# Fitting a minibinder to beta-N-acetylhexosaminidase

The surface this binder covers is a largely helical patch on a beta-N-acetylhexosaminidase from Alphaproteobacteria, where aromatic and aliphatic side chains lie among several lysines. Lysine offers a partner two things: a positively charged tip and a hydrocarbon stem to rest against.

Target sequence: MNNYAIVIGIKGVLLKESEKDYLIKFKPIGVILFKRNISNKTQVIALIKDIKTILGSNSIIMVDQEGGKVSRLNEKIWPNYPPANYFGKIALKDLKTAKKETFNNYYSIGKELYKLGFSYNCAPVLDLSIKNSNNVIGSRSFSSNPKIVRLLGYEACKGLIKAKIKPVIKHIPGHGRSKDDSHKKLPEINLSFSELKDDFFPFKKLNNIHSAMTAHIKYKKLDNYNSATHSKIIIGEIIRNKLGFKGILFSDDICMKALKGSYFARAKKAINAGCDIILHCQPNLKYIIKSTLGAGKISKELEKKLIK

The binder is a helical miniprotein of 76 residues.

Starting binder sequence: MSEEEKEEKLLEELMKDLEAEFKAIVEKFKDSLAGLKMIKSLIEEDIEAVENKKIRKELKKFFKKMMKKNKNFKGL

The two are predicted to dock like this:
Amino acid sequence: MNNYAIVIGIKGVLLKESEKDYLIKFKPIGVILFKRNISNKTQVIALIKDIKTILGSNSIIMVDQEGGKVSRLNEKIWPNYPPANYFGKIALKDLKTAKKETFNNYYSIGKELYKLGFSYNCAPVLDLSIKNSNNVIGSRSFSSNPKIVRLLGYEACKGLIKAKIKPVIKHIPGHGRSKDDSHKKLPEINLSFSELKDDFFPFKKLNNIHSAMTAHIKYKKLDNYNSATHSKIIIGEIIRNKLGFKGILFSDDICMKALKGSYFARAKKAINAGCDIILHCQPNLKYIIKSTLGAGKISKELEKKLIK
Amino acid sequence: MSEEEKEEKLLEELMKDLEAEFKAIVEKFKDSLAGLKMIKSLIEEDIEAVENKKIRKELKKFFKKMMKKNKNFKGL
């Protein structure tokens, strides 16, 4: 494969000529779509076909369809899919019903995404719901109970997989405990490995999970310098070794304003730290080109993971 | 580590990043005058974003030196 190891965002509901030129010249491995790119079923099907005509039928077409507050499919046209915490609340009373409803919900999401032409969904969230944390996660989390998050998260993955959509679990190794997303600096967690065992548990040794997305969080007692996205220590020792994640590792969006450095450097350092694919969500082509060059070409190891 | 040592270490990291970016962009755009002008502009934006005036000045010097050594930038 001769693709660049990056998934990029686009501006609107149609490919601009400059975006077509970029896709032809660089051949990123995929594209991520947002609400700004989706107006109706016919339109988004046509947009995805246009992307696949340039990148090929096996290109990654990605979306964040979590349900609840993070939903790119317009509620006027598509079903109102519940947030993850809806299922977590059911689990407190009846775990069997919660598992069944979680599976069915994400199977329904997956069937619709597959019909539209998507291949990846950035769900489920496996972060814990923690009191006194920032509101960024909140209802996006299944529960404060790590066993419930793991069980329902796995059902969500199975539902998506049955619908032929690859789940991307997030945000590894755990975002739920971070406090206040200020956008001015990276969120930090100042807890030891043992104090974070519950945060790690939902991600640990999940069989047949193809993909995960890193947290843009600095875990100071594990790596005092780098967020998980840029940390050889966190990716190598925690994510790959202790948690046993062997799949494709996406960076979270490197356009986050709290990140420092040029887009080239952000992308290159994430790849060097052990991310397999860079995510660049903002549709500014000159910055996308910087990130694309920093990400570089798909490695032979990534190519093997993509075939599986 | 002293402030001078921290500045020197940061400059070394930024020069390494800049050199890697320059080589990658030149490799991809060497056959296009518009691409080469874009390369210059993209790198200048990165350098201007550096907050430390001393480091920014040294990066400008380093970039100018790299452009002079590359035939494709002659006269730019």

At the outset, the binder's first helix sets A20, E21 and A24 against target F264, while its K28 and F29 lie over target K25 and F26. The second helix brings L42, E45 and D46 to the area around target K286 and K290.

Each round makes one change to the parent sequence, meaning the best design up to that point. All structures and outcomes here come from computation, and none has been measured in an experiment.

## Round 1: I55V

Q: What happens with I55V, in the binder's third helix?

A: The variant ranks about level with the parent sequence, which stays in place. Valine is one carbon smaller than isoleucine, and neither keeps up a contact with the target here. Elsewhere, binder E21 takes over a salt bridge to target K290 from E45, and binder I25 leaves target L293, with no evident net effect.

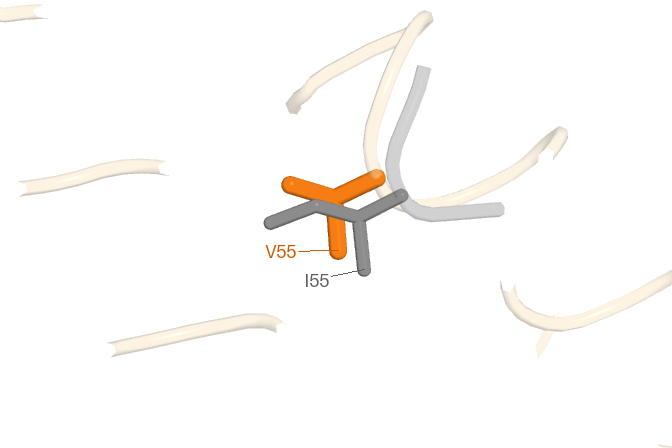
Binder change I55V, with the old side chain in gray and the new in orange; target residues, blue in these close-ups, are too distant to appear here. Here and below, any dashes link polar atoms that lie close in one sampled model; the text counts only contacts that most of the models share.

## Round 2: A24F

Q: How does the design respond to A24F, in the first helix?

A: It ranks far lower, and the change is dropped. Alanine's methyl group rests against target F264, whereas the phenylalanine variant cannot be placed on the target with confidence. A large, rigid ring may need more room than the gap between helix and target provides.

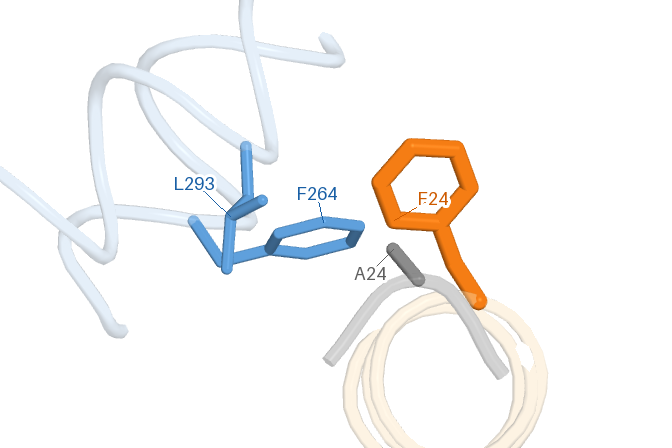
Binder change A24F, shown with target F264 and L293.

## Round 3: A24L

Q: What does A24L do at the same position?

A: This variant is expected to be a stronger binder, and it becomes the parent sequence. Leucine retains alanine's contact with target F264 and also reaches L293. It plausibly fills the space between these two hydrophobic residues, with a smaller, more adaptable shape than phenylalanine's.

The surroundings adjust as well. Binder D17 and E21 gain salt bridges to target K268 and K290, respectively, and binder E45 gains a hydrogen bond to target Y287. Binder K28 gives up its packing against target K25 and L293, along with a hydrogen bond to the K25 backbone. Some of the benefit may therefore come from how the whole binder settles.

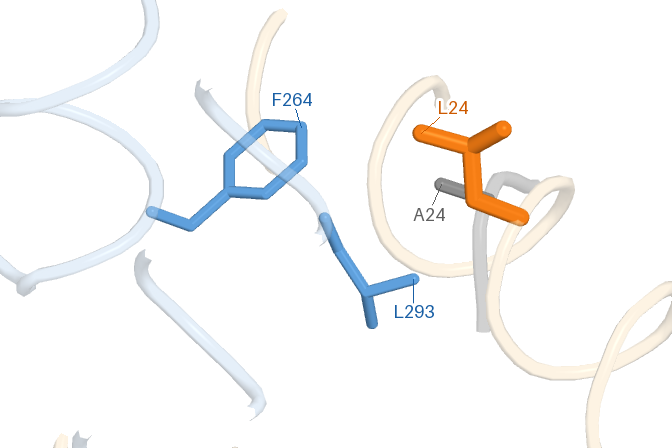
Binder change A24L, shown with target F264 and L293.

## Round 4: E21D

Q: What follows from E21D, which shortens an acidic side chain in the first helix?

A: The design ranks far below the parent sequence, so E21 stays. Glutamate lies against target F264 and forms a salt bridge with K290, while the aspartate variant has no reliable predicted placement. The charge is the same, which suggests that glutamate's extra methylene is needed to reach both partners.

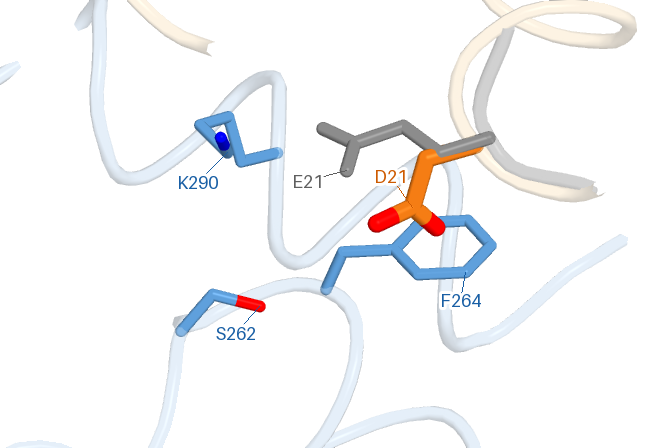
Binder change E21D, overlaid on the parent sequence's pose, with target S262, F264 and K290.

## Round 5: E21S

Q: How does a small, neutral residue fare there, with E21S?

A: The result is expected to be a much weaker binder and is set aside. The model no longer settles on a convincing complex. Serine is polar, but it lacks both the charge to pair with target K290 and the length that probably lets glutamate lean on F264.

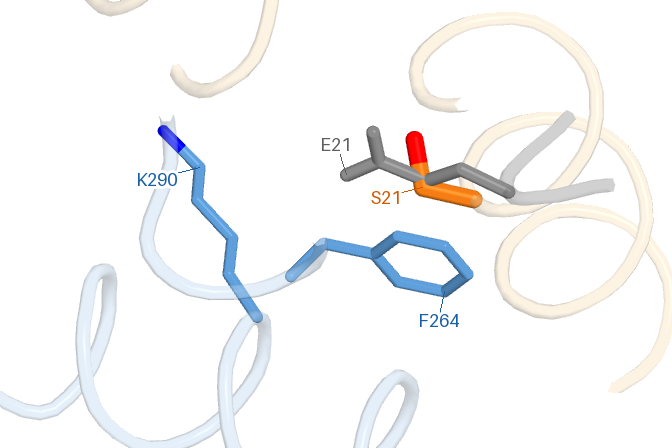
Binder change E21S beside target F264 and K290.

## Round 6: F29M

Q: Where does F29M, further along the first helix, leave the design?

A: Far lower in the ranking, and F29 is retained. The phenylalanine nestles against target K25, F26 and I289; with methionine, the binder's position becomes uncertain. Both are hydrophobic, so the ring's broad, rigid face seems to supply something that a flexible chain cannot.

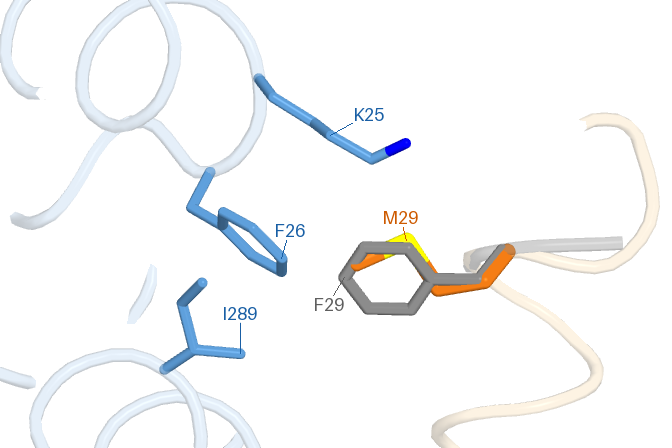
Binder change F29M with target K25, F26 and I289.

## Round 7: E21L

Q: What if binder position 21 turns hydrophobic, through E21L?

A: The variant ranks much lower and is discarded. It yields no dependable bound arrangement from which to read new contacts. Leucine could in principle cover target F264, but it cannot replace glutamate's salt bridge to K290. Together with aspartate and serine, this points to a need for both reach and negative charge.

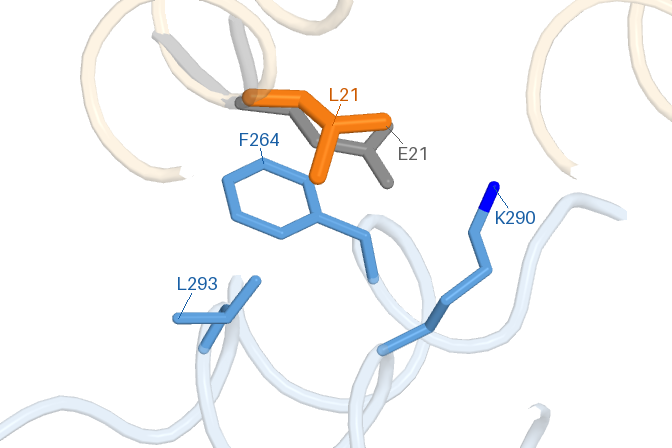
Binder change E21L, superimposed on the parent sequence's pose, with target F264, K290 and L293.

## Round 8: L24E

Q: What is the effect of adding a charge to the first helix with L24E?

A: The design is expected to be a weaker binder, so leucine remains. Where L24 touches both target F264 and L293, glutamate keeps only F264. Binder E13 gains a salt bridge to target K269, and binder D17 switches its bridge from K268 to K269. These apparently do not make up for reduced packing and the likely cost of holding a charge against a nonpolar surface.

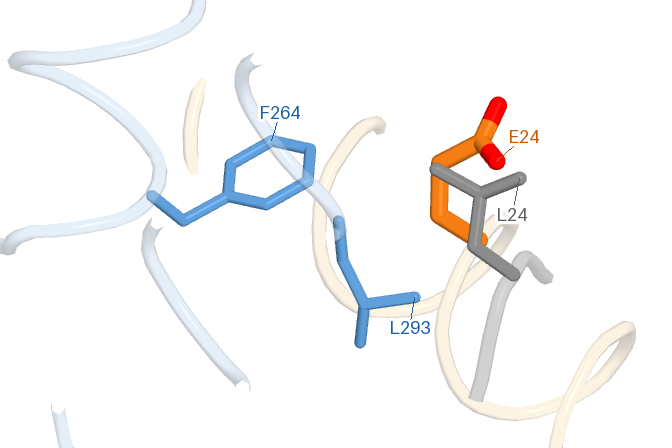
Binder change L24E next to target F264 and L293.

## Round 9: I39M

Q: How does I39M, in the second helix, compare with the parent sequence?

A: It ranks far higher and is carried forward, giving a parent sequence with A24L/I39M. Isoleucine only grazes target I289, while methionine sits against both I289 and K290. Binder E21 also gains packing against target K290, and binder L42 against target Y287.

Isoleucine branches close to the backbone, whereas methionine is unbranched and extends farther. That reach probably closes a gap at the interface, letting the side chain meet the hydrocarbon part of the target lysine.

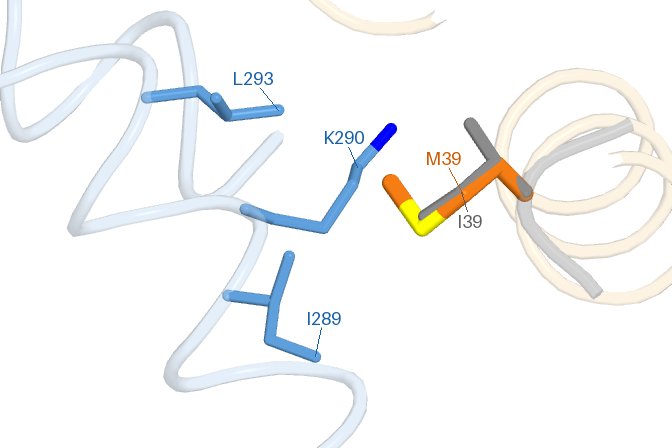
Binder change I39M with target I289, K290 and L293.

## Round 10: F29N

Q: What comes of F29N, which puts a polar amide in the first helix?

A: This is expected to be a far weaker binder, and it goes no further. With the ring that meets target K25, F26 and I289 removed, no trustworthy complex emerges. Asparagine is smaller and more polar, but since methionine also fares badly, the loss of aromatic shape is the likelier shared cause.

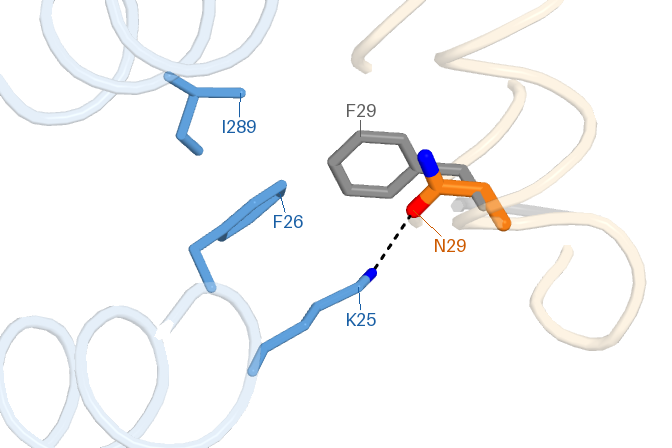
Binder change F29N with target K25, F26 and I289.

## Round 11: N70E

Q: What does N70E do in a loop near the binder's C-terminus?

A: The ranking is essentially unchanged, and the parent sequence keeps N70. Neither asparagine nor glutamate makes a lasting contact with the target, so the added charge presumably just faces water.

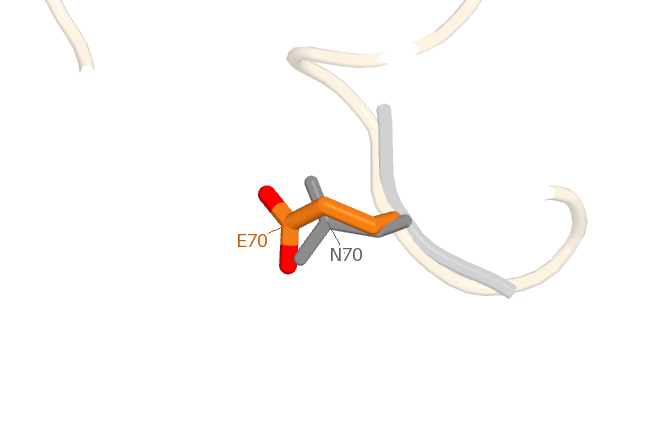
Binder change N70E, with no target residue near enough to show.

## Round 12: E12K

Q: How does reversing a charge in the first helix, with E12K, play out?

A: The two designs rank about equally, and the change is not adopted. Although this helix carries much of the interface, position 12 does not consistently engage the target with either charge, which probably explains its tolerance.

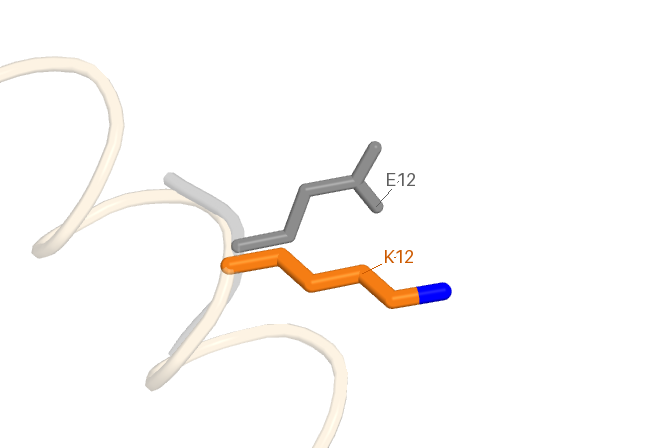
Binder change E12K, with no target residue within drawing range.

## Round 13: L42R

Q: What happens when the second helix receives L42R?

A: The variant ranks far lower, and L42 stays. Leucine lies against target K286, Y287 and K290, while the arginine version finds no well-defined place on the target. A likely reason is that it brings a positive charge between two lysines while removing a compact hydrophobic contact, though this round cannot separate charge from shape.

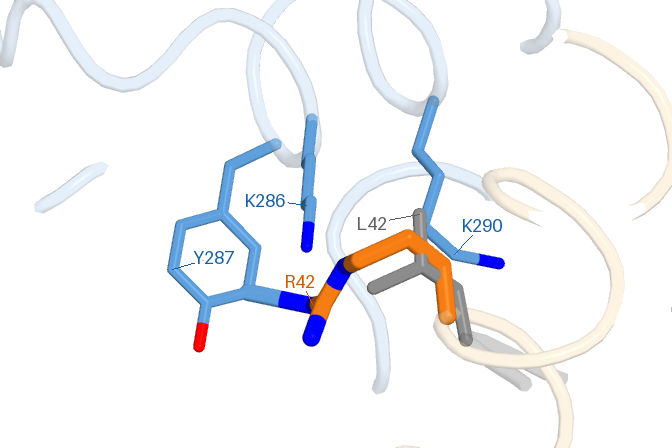
Binder change L42R with target K286, Y287 and K290.

## Round 14: M38L

Q: Where does M38L, also in the second helix, rank?

A: About even with the parent sequence, which is left as it is. Leucine rests on target K286 just as methionine does, and binder L42 loses its contact with target Y287 at no obvious cost. Either nonpolar side chain appears adequate here.

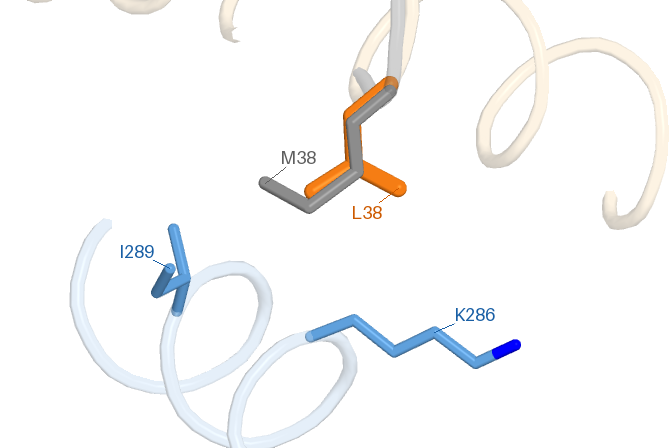
Binder change M38L beside target K286 and I289.

## Round 15: L24E

Q: What does L24E do now that the parent sequence carries M39?

A: It again ranks lower and is not kept. This time glutamate holds on to target L293 and loses F264, the reverse of round 8. In both backgrounds it preserves only part of leucine's packing, supporting the idea that this position suits a nonpolar side chain spanning the two.

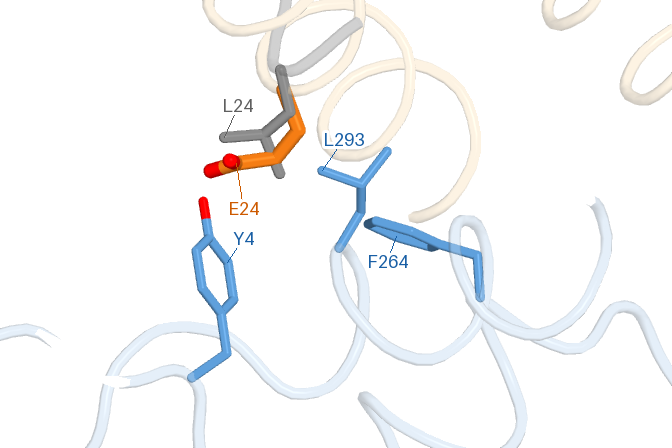
Binder change L24E with target Y4, F264 and L293.

## The resulting design

The best design overall is A24L/I39M. It ranks far higher than the starting sequence, and its interface is predicted with confidence.

Final binder sequence: MSEEEKEEKLLEELMKDLEAEFKLIVEKFKDSLAGLKMMKSLIEEDIEAVENKKIRKELKKFFKKMMKKNKNFKGL

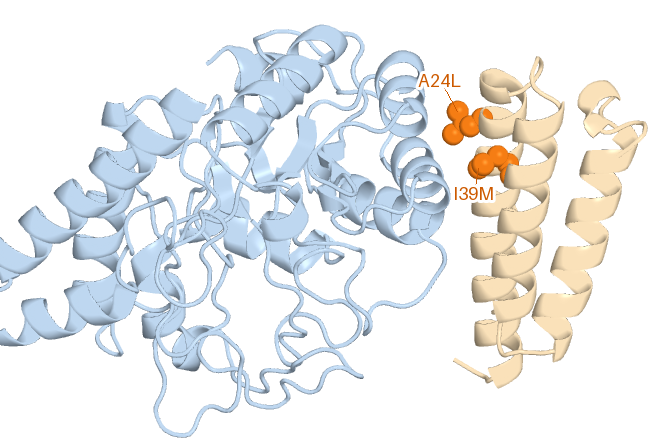
The whole final complex, with the target in pale blue, the binder in pale orange and the A24L/I39M side chains as orange spheres.

## What this target wants from a binder

On the binder's first helix, the predictions favor glutamate at 21, which meets target F264 and pairs with K290; a medium-sized hydrophobic residue, leucine, at 24 to span target F264 and L293; and phenylalanine's ring at 29 against target K25, F26 and I289.

On the second helix, they favor methionine's long reach at 39 toward target I289 and K290, and leucine at 42 against target K286, Y287 and K290. Position 38 accepts methionine or leucine. In the final model, binder K28, E45 and D46 add polar links to target Y4, Y287 and K290, respectively, although no round tests them directly.

The predictions argue against shortening or neutralizing binder E21, placing a bulky ring or an acid at 24, removing the ring at 29, or putting arginine at 42. Changes at 12, 55 and 70, away from the contact surface, make little difference. The computed gains come from extending nonpolar side chains just far enough to meet more of the target.